# Design review: a minibinder for a YCII-related domain protein

The target is a YCII-related domain-containing protein from the Bacteroidota/Chlorobiota group.

Target sequence: MKHFVVEIIYKASIEKISELRPVHREFLKKGYEKGLLLVSGPQTPQIGGIVIARAESMEEIAEYFSGDPYSTANAAHYQFIEFTPVSRQEFMNGWINDK

The starting design is a helical minibinder of 94 residues: SEAERLLEQFSERFLREYRRANGSEDEREAEYQLYQLKRYLQVIDLSPEDVQEVQRAAVEFFKENPGDFDDLAGFVVDFVAELQERREEEEEEQ

Predicted starting complex, target first:
Amino acid sequence: MKHFVVEIIYKASIEKISELRPVHREFLKKGYEKGLLLVSGPQTPQIGGIVIARAESMEEIAEYFSGDPYSTANAAHYQFIEFTPVSRQEFMNGWINDK
Amino acid sequence: SEAERLLEQFSERFLREYRRANGSEDEREAEYQLYQLKRYLQVIDLSPEDVQEVQRAAVEFFKENPGDFDDLAGFVVDFVAELQERREEEEEEQ
């Protein structure tokens, strides 16, 4: 199991992003239900969003996000930053060590 | 590159305008948000001419609303989207 910071970077108008946001939220809800996503939200300042995720590979998480309404509308760029969680609050052990 | 050099000056221009209107109040947060806007423009990978155009427009917008970073971010995102549409139209004409 690998862990990622996913940075979503807007490349369409705020109006277009706002129109897509409800279906983007529904897309994220599916990811949470699958156990891929831990937490997400808009950046400060609001130039995009951040998602904390896990997957078997970089290819898997990138494939999941290829179905994001922001992606299919060509409204955002995505950056995937892999990291190894070596320090954590104890309540995070289920997320980090889950098989 | 010329675009990267212009972007390094980005935060300095806005921070001067911020200080002129707000002094040192919340300056660390202002520096952080301006840094993130600079990062945004680096990821979008604009030409030097487009970087200059964004900087000019955003500075004028910021002078009207010094310290309102949510509105500044929205303005920048919208302006970049408009510039990219303009560049796409120019490419189609060639």
């Amino acid at each position: 199991m690998k862990h990622f910071v996913v940075e979503i970077i807007y490349k369409a108008s705020i109006e277009k992003i706002s129109e897509l946001r409800p279906v983007h939220r529904e897309f994220l809800k599916k990811g949470y239900e699958k156990g891929l996503l831990l937490v997400s939200g808009p950046q400060t300042p609001q130039i995009g969003g951040i998602v904390i995720a896990r997957a078997e590979s970089m290819e898997e998480i990138a494939e999941y996000f290829s179905g994001d309404p922001y992606s299919t509308a060509n409204a955002a760029h995505y950056q995937f930053i892999e990291f190894t969680p070596v320090s954590r609050q104890e309540f995070m052990n289920g997320w980090i060590n889950d098989k | 590159s010329e675009a990267e050099r212009l972007l390094e000056q980005f935060s300095e221009r806005f921070l001067r305008e911020y200080r002129r209107a707000n002094g040192s109040e919340d300056e660390r947060e202002a520096e952080y948000q301006l840094y993130q806007l600079k990062r945004y423009l680096q990821v979008i990978d604009l030409s030097p001419e487009d970087v200059q155009e964004v900087q000019r427009a955003a500075v004028e917008f910021f002078k009207e609303n010094p310290g309102d970073f949510d509105d500044l971010a929205g303005f920048v995102v919208d302006f970049v989207a408009e510039l990219q549409e303009r560049r796409e139209e120019e490419e189609e004409e060639q």

The target's site combines strand residues E7, I9, Y10, H77 and Q79, a loop from K11 to S13 leading into helical I14 and E15, and a loop from Q43 to I47. The binder meets it with helices 2 and 4. All structures and binding effects here are model predictions, not experimental findings.

Each step mutates the reference, meaning the best design so far, and is compared with it.

## Step 1: Q36F, Y40F and V77L

Predicted affinity decreases sharply with Q36F, Y40F and V77L. In the starting design, Q36 rests on target P45, Y40 lies against target I9 and I47 and hydrogen-bonds to the target's Y10 backbone, and V77 touches target I14 and I47. The variant has no reliable bound structure, so the loss cannot be traced to any one mutation.

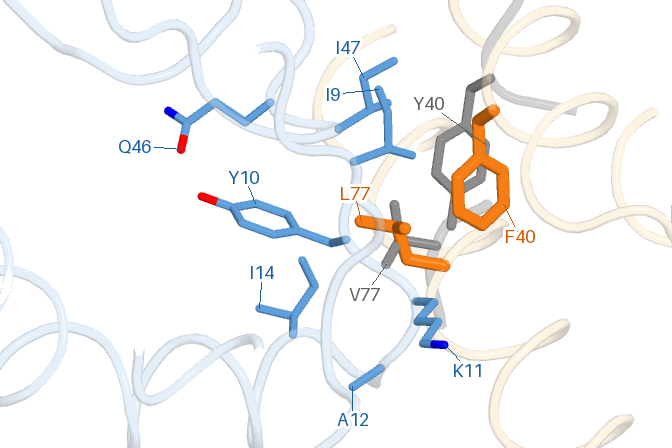
V77L and Y40F near target I9, Y10, I14 and I47, with old side chains in gray, new ones in orange and target residues in blue. Only one of the repeated predictions is pictured each time, with dashes for its possible hydrogen bonds; the text counts only contacts that most of the models share.

## Step 2: Q33V, Y40K and V77I

Q33V, Y40K and V77I bring a large decrease in predicted affinity. The model cannot place this binder with confidence. Q33 normally touches target P45, and Y40 and V77 cover the target's isoleucines. A charged lysine against that nonpolar surface is a plausible liability, though it is not tested alone.

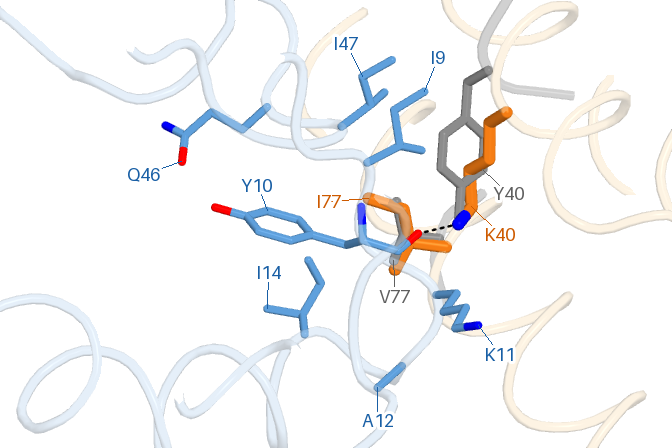
V77I and Y40K beside target I9, I14 and I47.

## Step 3: Q33Y

With Q33Y, predicted affinity is essentially unchanged. On helix 2, the tyrosine reaches target T44 as well as P45, while binder L37 loses contact with that proline. The gain and loss may offset each other, and the starting design remains the reference.

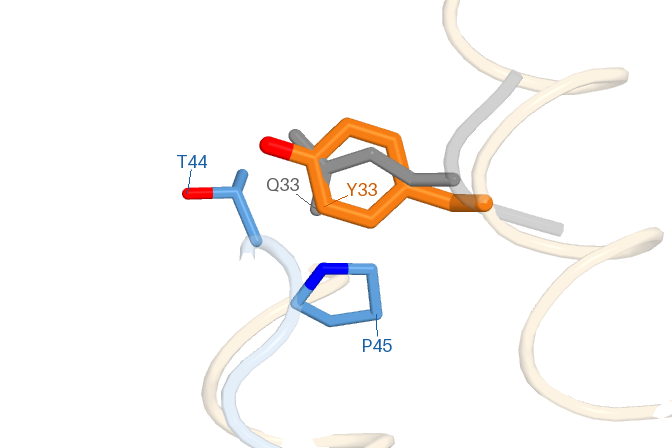
Q33Y beside target T44 and P45.

## Step 4: Y40D, V43I and D78N

Predicted affinity decreases steeply for Y40D, V43I and D78N. The original Y40 and V43 share target I9, while D78 touches target I14 and hydrogen-bonds to its backbone. Replacing a ring with a short, charged aspartate could strip away nonpolar packing, but no dependable complex emerges to confirm this.

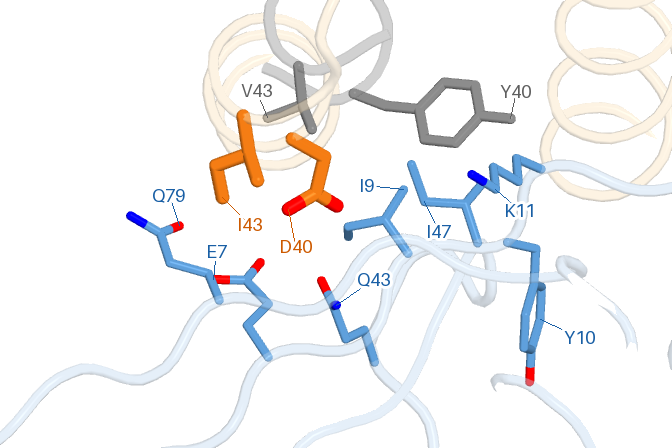
Y40D and V43I near target I9, Y10 and I47.

## Step 5: I44Q

I44Q increases predicted affinity and becomes the reference. The isoleucine on helix 2 only grazes target Y10, K11 and H77, whereas glutamine hydrogen-bonds to the target's Y10 backbone. An amide probably suits this exposed backbone because it offers a polar partner, which isoleucine's side chain cannot.

The surroundings also adjust. Binder Q36 gains a hydrogen bond to target Q43, and binder V43 meets target H77. Meanwhile Y40 gives up its bond to target Y10, A73 leaves target P45, and V77 leaves target I47.

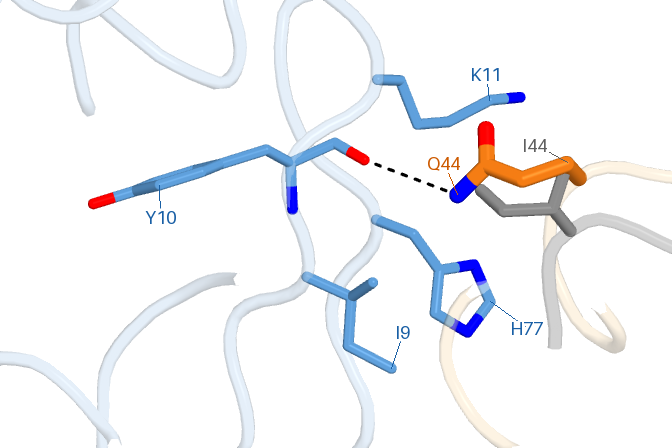
I44Q near target Y10, K11 and H77.

## Step 6: Q33Y, Y40H, V43T and D78S

Together, Q33Y, Y40H, V43T and D78S decrease predicted affinity substantially. H40 retains target I47 but loses I9, and T43 retains target I9 but loses H77. S78 keeps the bond to the target's I14 backbone while its packing shifts to S13, and Y33 stays on target P45. The more polar residues at 40 and 43 may cover the strands less well, although their effects cannot be separated from the rest.

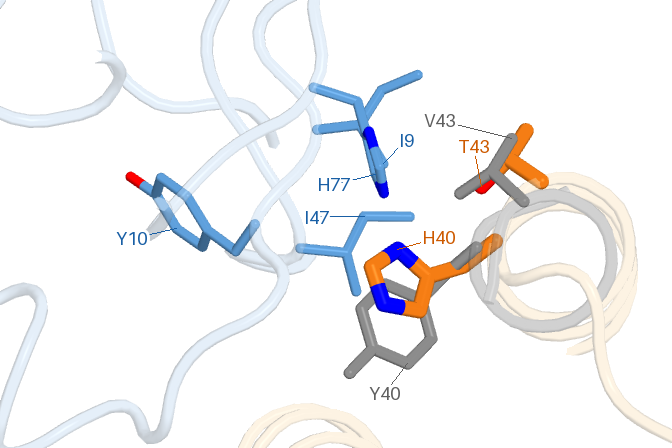
Y40H and V43T near target I9, I47 and H77.

## Step 7: V77H

V77H alone causes a large decrease in predicted affinity. In the reference, this helix 4 valine sits against target S13 and I14; with histidine, no convincing binding arrangement is found. The space probably calls for a compact nonpolar side chain, which also fits the losses in variants carrying leucine or isoleucine here.

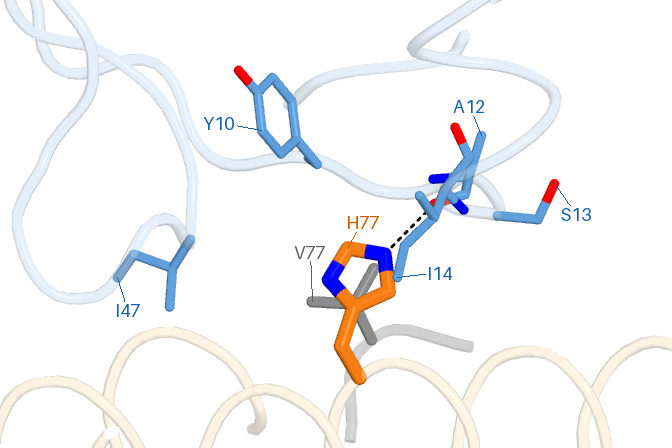
V77H among target Y10, S13, I14 and I47.

## Step 8: Y32M, R39H, Y40L and V77D

Predicted affinity decreases greatly after Y32M, R39H, Y40L and V77D. The replaced residues supply a hydrogen bond to the target's T44 backbone (Y32), a salt bridge to target E7 (R39), and packing on the target's isoleucines (Y40 and V77). With so much altered and the binder's placement uncertain, the cause remains unresolved.

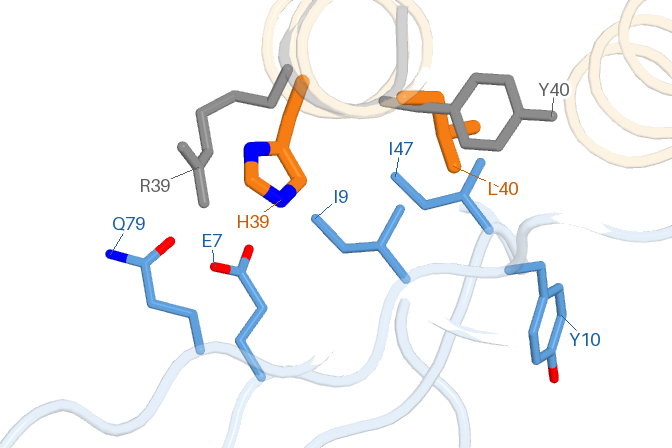
R39H and Y40L near target E7, I9 and I47, with the variant laid onto the earlier design's pose.

## Step 9: R39E

The charge reversal R39E decreases predicted affinity. Arginine on helix 2 pairs with target E7, while glutamate finds no lasting partner and is probably repelled. Binder V43 also loses target H77. Several starting contacts return, including the bond from Y40 to the target's Y10 backbone, but apparently do not make up for the salt bridge.

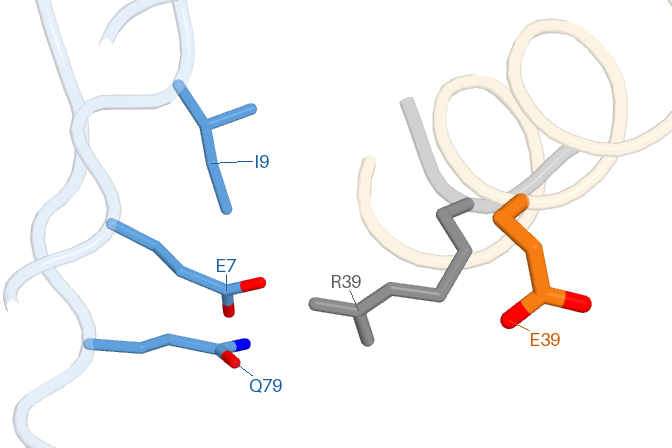
R39E near target E7, I9 and Q79.

## Step 10: Q33W, S47A and D78N

Predicted affinity increases with Q33W, S47A and D78N, and all three enter the reference. W33 keeps the contact with target P45, and binder loop position 47 has no persistent target contact before or after. N78, like aspartate, touches target I14 and bonds to its backbone. Elsewhere, Q36 gains target I47 and R39 settles against target E7 and I9, while L37 leaves target P45.

Tryptophan offers the proline a broad face, and asparagine removes a negative charge near target E15. Either could help, but neither is isolated.

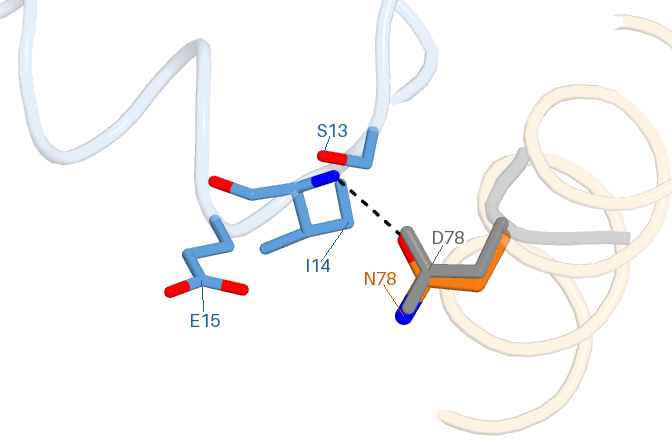
D78N beside target S13, I14 and E15.

## Step 11: E27R, W33Y, F61H and A81P

E27R, W33Y, F61H and A81P increase predicted affinity again, giving a new reference. Y33 spans target T44 and P45, where tryptophan touches only the proline. On helix 4, P81 meets target A12 in place of alanine's contact with S13. Positions 27 and 61, on helices 2 and 3, make no sustained target contact in either form.

V77 regains target I47, while Q36 loses target Q43 and I47, and R39 loses its packing on target E7. These mixed changes do not clearly explain the gain. Proline usually strains a helix, so its presence here is no general recommendation.

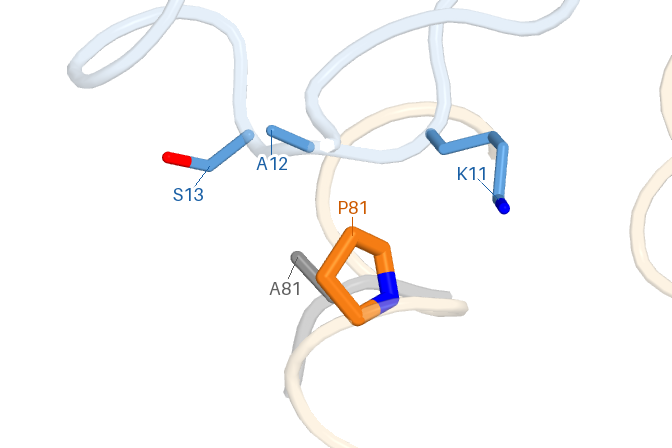
A81P beside target K11, A12 and S13.

## Step 12: V43A, Q44R and P81R

A large decrease in predicted affinity follows V43A, Q44R and P81R. The replaced residues touch target I9 and H77, the Y10 backbone, and A12, respectively. Alanine offers less packing surface, and the arginines add bulk and positive charge near target K11. These remain possibilities, since the modelled complex is unreliable.

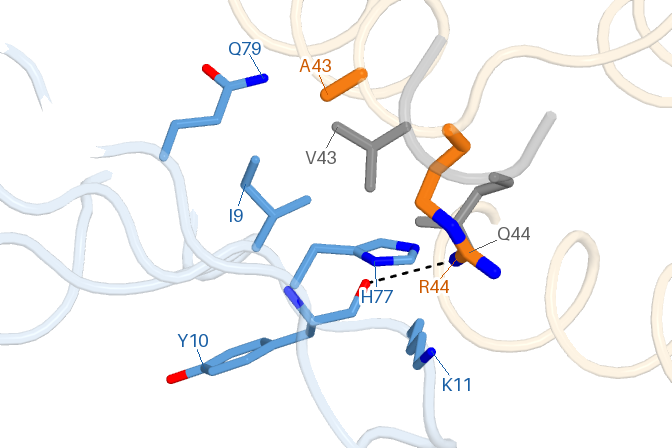
Q44R and V43A near target I9, Y10, K11 and H77.

## Step 13: V43I

Predicted affinity decreases with V43I. Isoleucine touches target I9 and H77 just as valine does, but binder R39, a helical turn away, loses its contact with I9. The extra carbon may disturb a close fit against the strands. Given the losses in variants with alanine or threonine, both size and nonpolar character may matter.

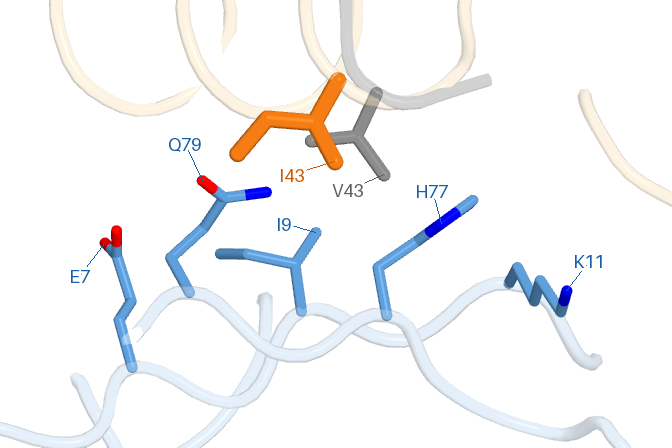
V43I near target E7, I9 and H77.

## Step 14: Q44W

Q44W decreases predicted affinity by a wide margin. The hydrogen bond to the target's Y10 backbone disappears, and both the tryptophan and binder V43 now lean on target K11. As in step 5, a slim polar partner for the backbone appears more valuable here than nonpolar bulk.

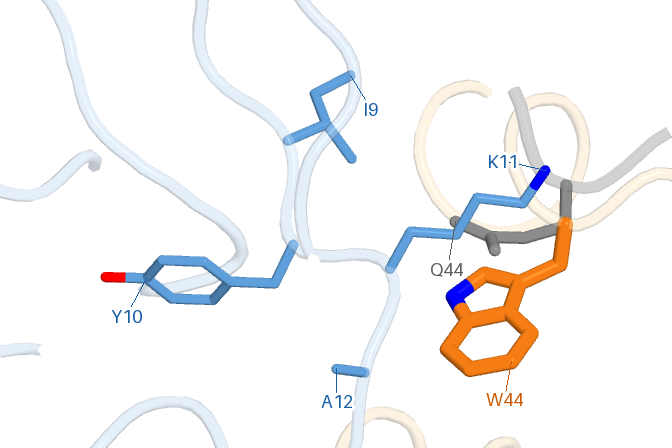
Q44W near target Y10, K11 and A12.

## Step 15: E29K, Y40F, G74N and N78S

For E29K, Y40F, G74N and N78S, predicted affinity decreases. F40 preserves the packing on target I9 and I47, position 29 still has no stable contact, and position 74 still only brushes target I14. The clearest change is at S78, which loses asparagine's backbone bond and most of its contact with target I14. That may account for the decrease, despite P81 gaining target S13, but the other mutations could contribute.

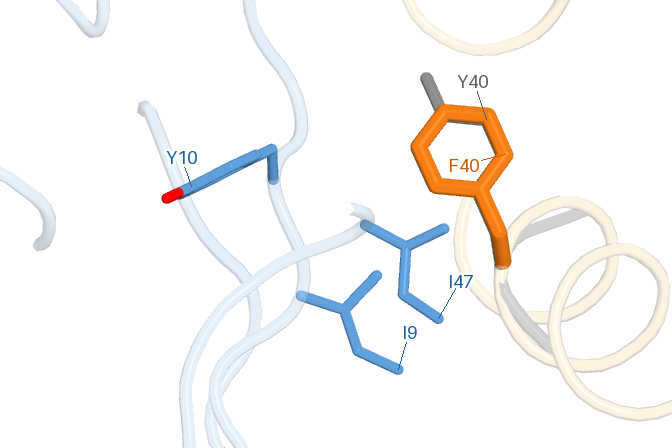
Y40F beside target I9, Y10 and I47.

## Step 16: L37F, G74A and Q84R

L37F, G74A and Q84R leave predicted affinity about level and are not carried forward. F37 reaches target P45, whereas leucine only skims target I47. R84 bonds to the target's K11 backbone, where glutamine has no regular contact, and A74 stays marginal to target I14. Y32 and R39 also gain packing on target T44 and E7, respectively. The contacts do not explain why these additions bring no net benefit.

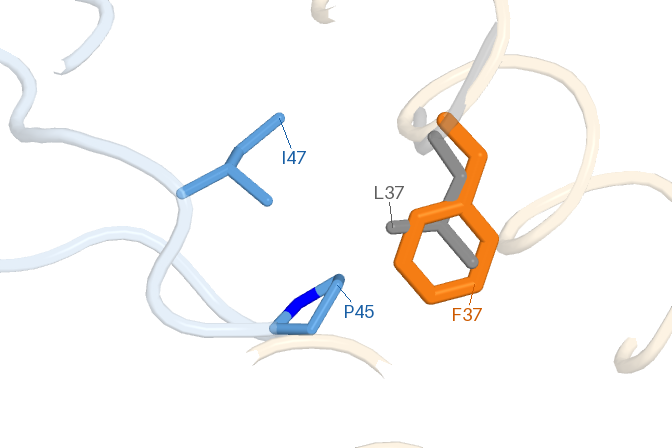
L37F near target P45 and I47.

## Step 17: F69Y

Predicted affinity decreases on making F69Y. The helix 4 phenylalanine has only a glancing contact with target P45, and tyrosine has none that persists. So small a contact change explains little; the added hydroxyl may instead disturb the binder's own packing.

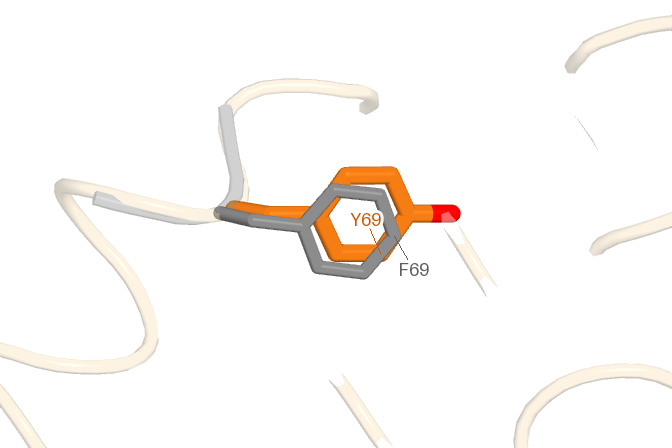
F69Y, with no target residue close enough to be drawn.

## Step 18: D70F, N78I and P81K

D70F, N78I and P81K produce a steep decrease in predicted affinity, with no trustworthy bound structure. All lie on helix 4, where D70 is barely within reach of target P45, N78 bonds to the target's I14 backbone, and P81 touches target A12. Isoleucine's side chain cannot form that hydrogen bond, which is one possible cause.

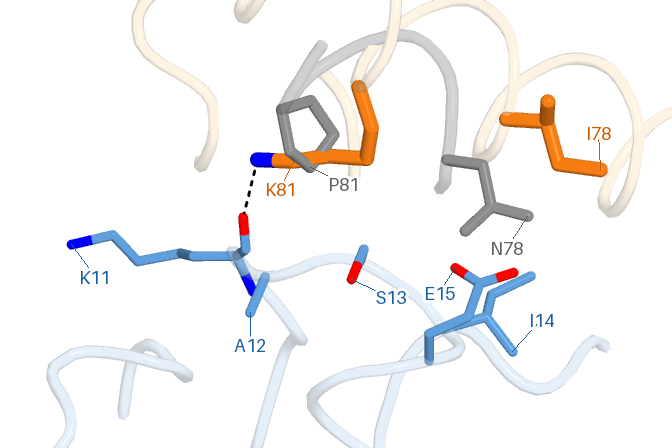
P81K and N78I along target K11 to E15.

## Step 19: K63R, N78S and P81A

Predicted affinity decreases heavily with K63R, N78S and P81A. Position 63 on helix 3 makes no lasting target contact either way, and A81 touches both target A12 and S13. As in step 15, S78 loses the backbone bond and scarcely reaches target I14. Serine may be too short to both pack and bond here, since even in step 6 it keeps only the bond to that residue. It is never tested alone.

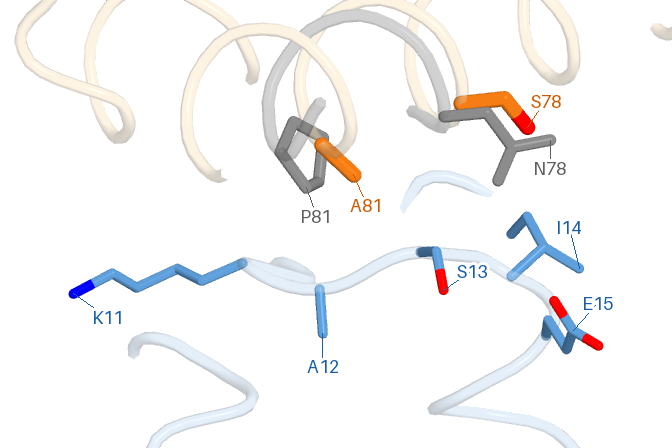
P81A and N78S beside target A12, S13 and I14.

## The resulting design and what the target wants

The best design is the reference from step 11: SEAERLLEQFSERFLREYRRANGSEDRREAEYYLYQLKRYLQVQDLAPEDVQEVQRAAVEHFKENPGDFDDLAGFVVNFVPELQERREEEEEEQ

It differs from the start by E27R, Q33Y, I44Q, S47A, F61H, D78N and A81P. Its predicted affinity is far higher, and its interface is modelled with confidence.

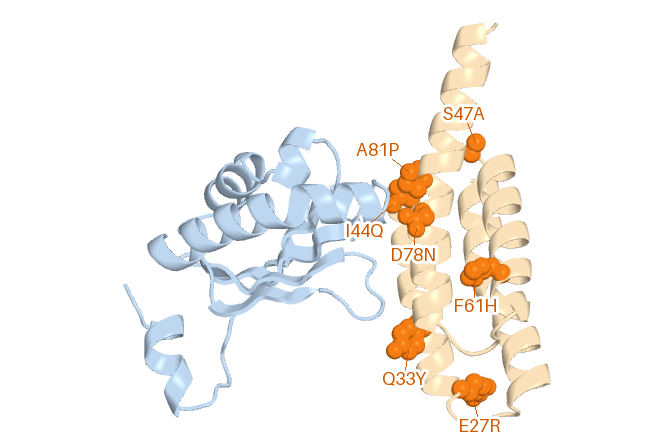
The whole final complex, with the target in pale blue, the binder in pale orange and side chains that differ from the start as orange spheres.

The predictions favor close nonpolar packing on the target's I9, I14 and I47, supplied by binder V43, Y40 and V77. Single mutations support keeping both valines compact. The case for Y40 is less direct: every variant replacing it loses predicted affinity, but each carries other mutations.

Around that patch, the predictions favor a positive residue at binder 39 for target E7 and glutamine at binder 44 for the target's Y10 backbone. Asparagine or aspartate at binder 78 can both pack on target I14 and bond to its backbone. Binder Y32, Y33, Q36 and A73 cover the target's T44 and P45, with position 33 tolerating several side chains, and P81 meets target A12, though its individual value is unknown.

The clearest changes to avoid are a negative charge at binder 39, added bulk at 43 or 77, a large aromatic at 44, and tyrosine at 69. Serine at 78 also looks unfavorable, and extra contacts at the edge of the site do not necessarily increase predicted affinity.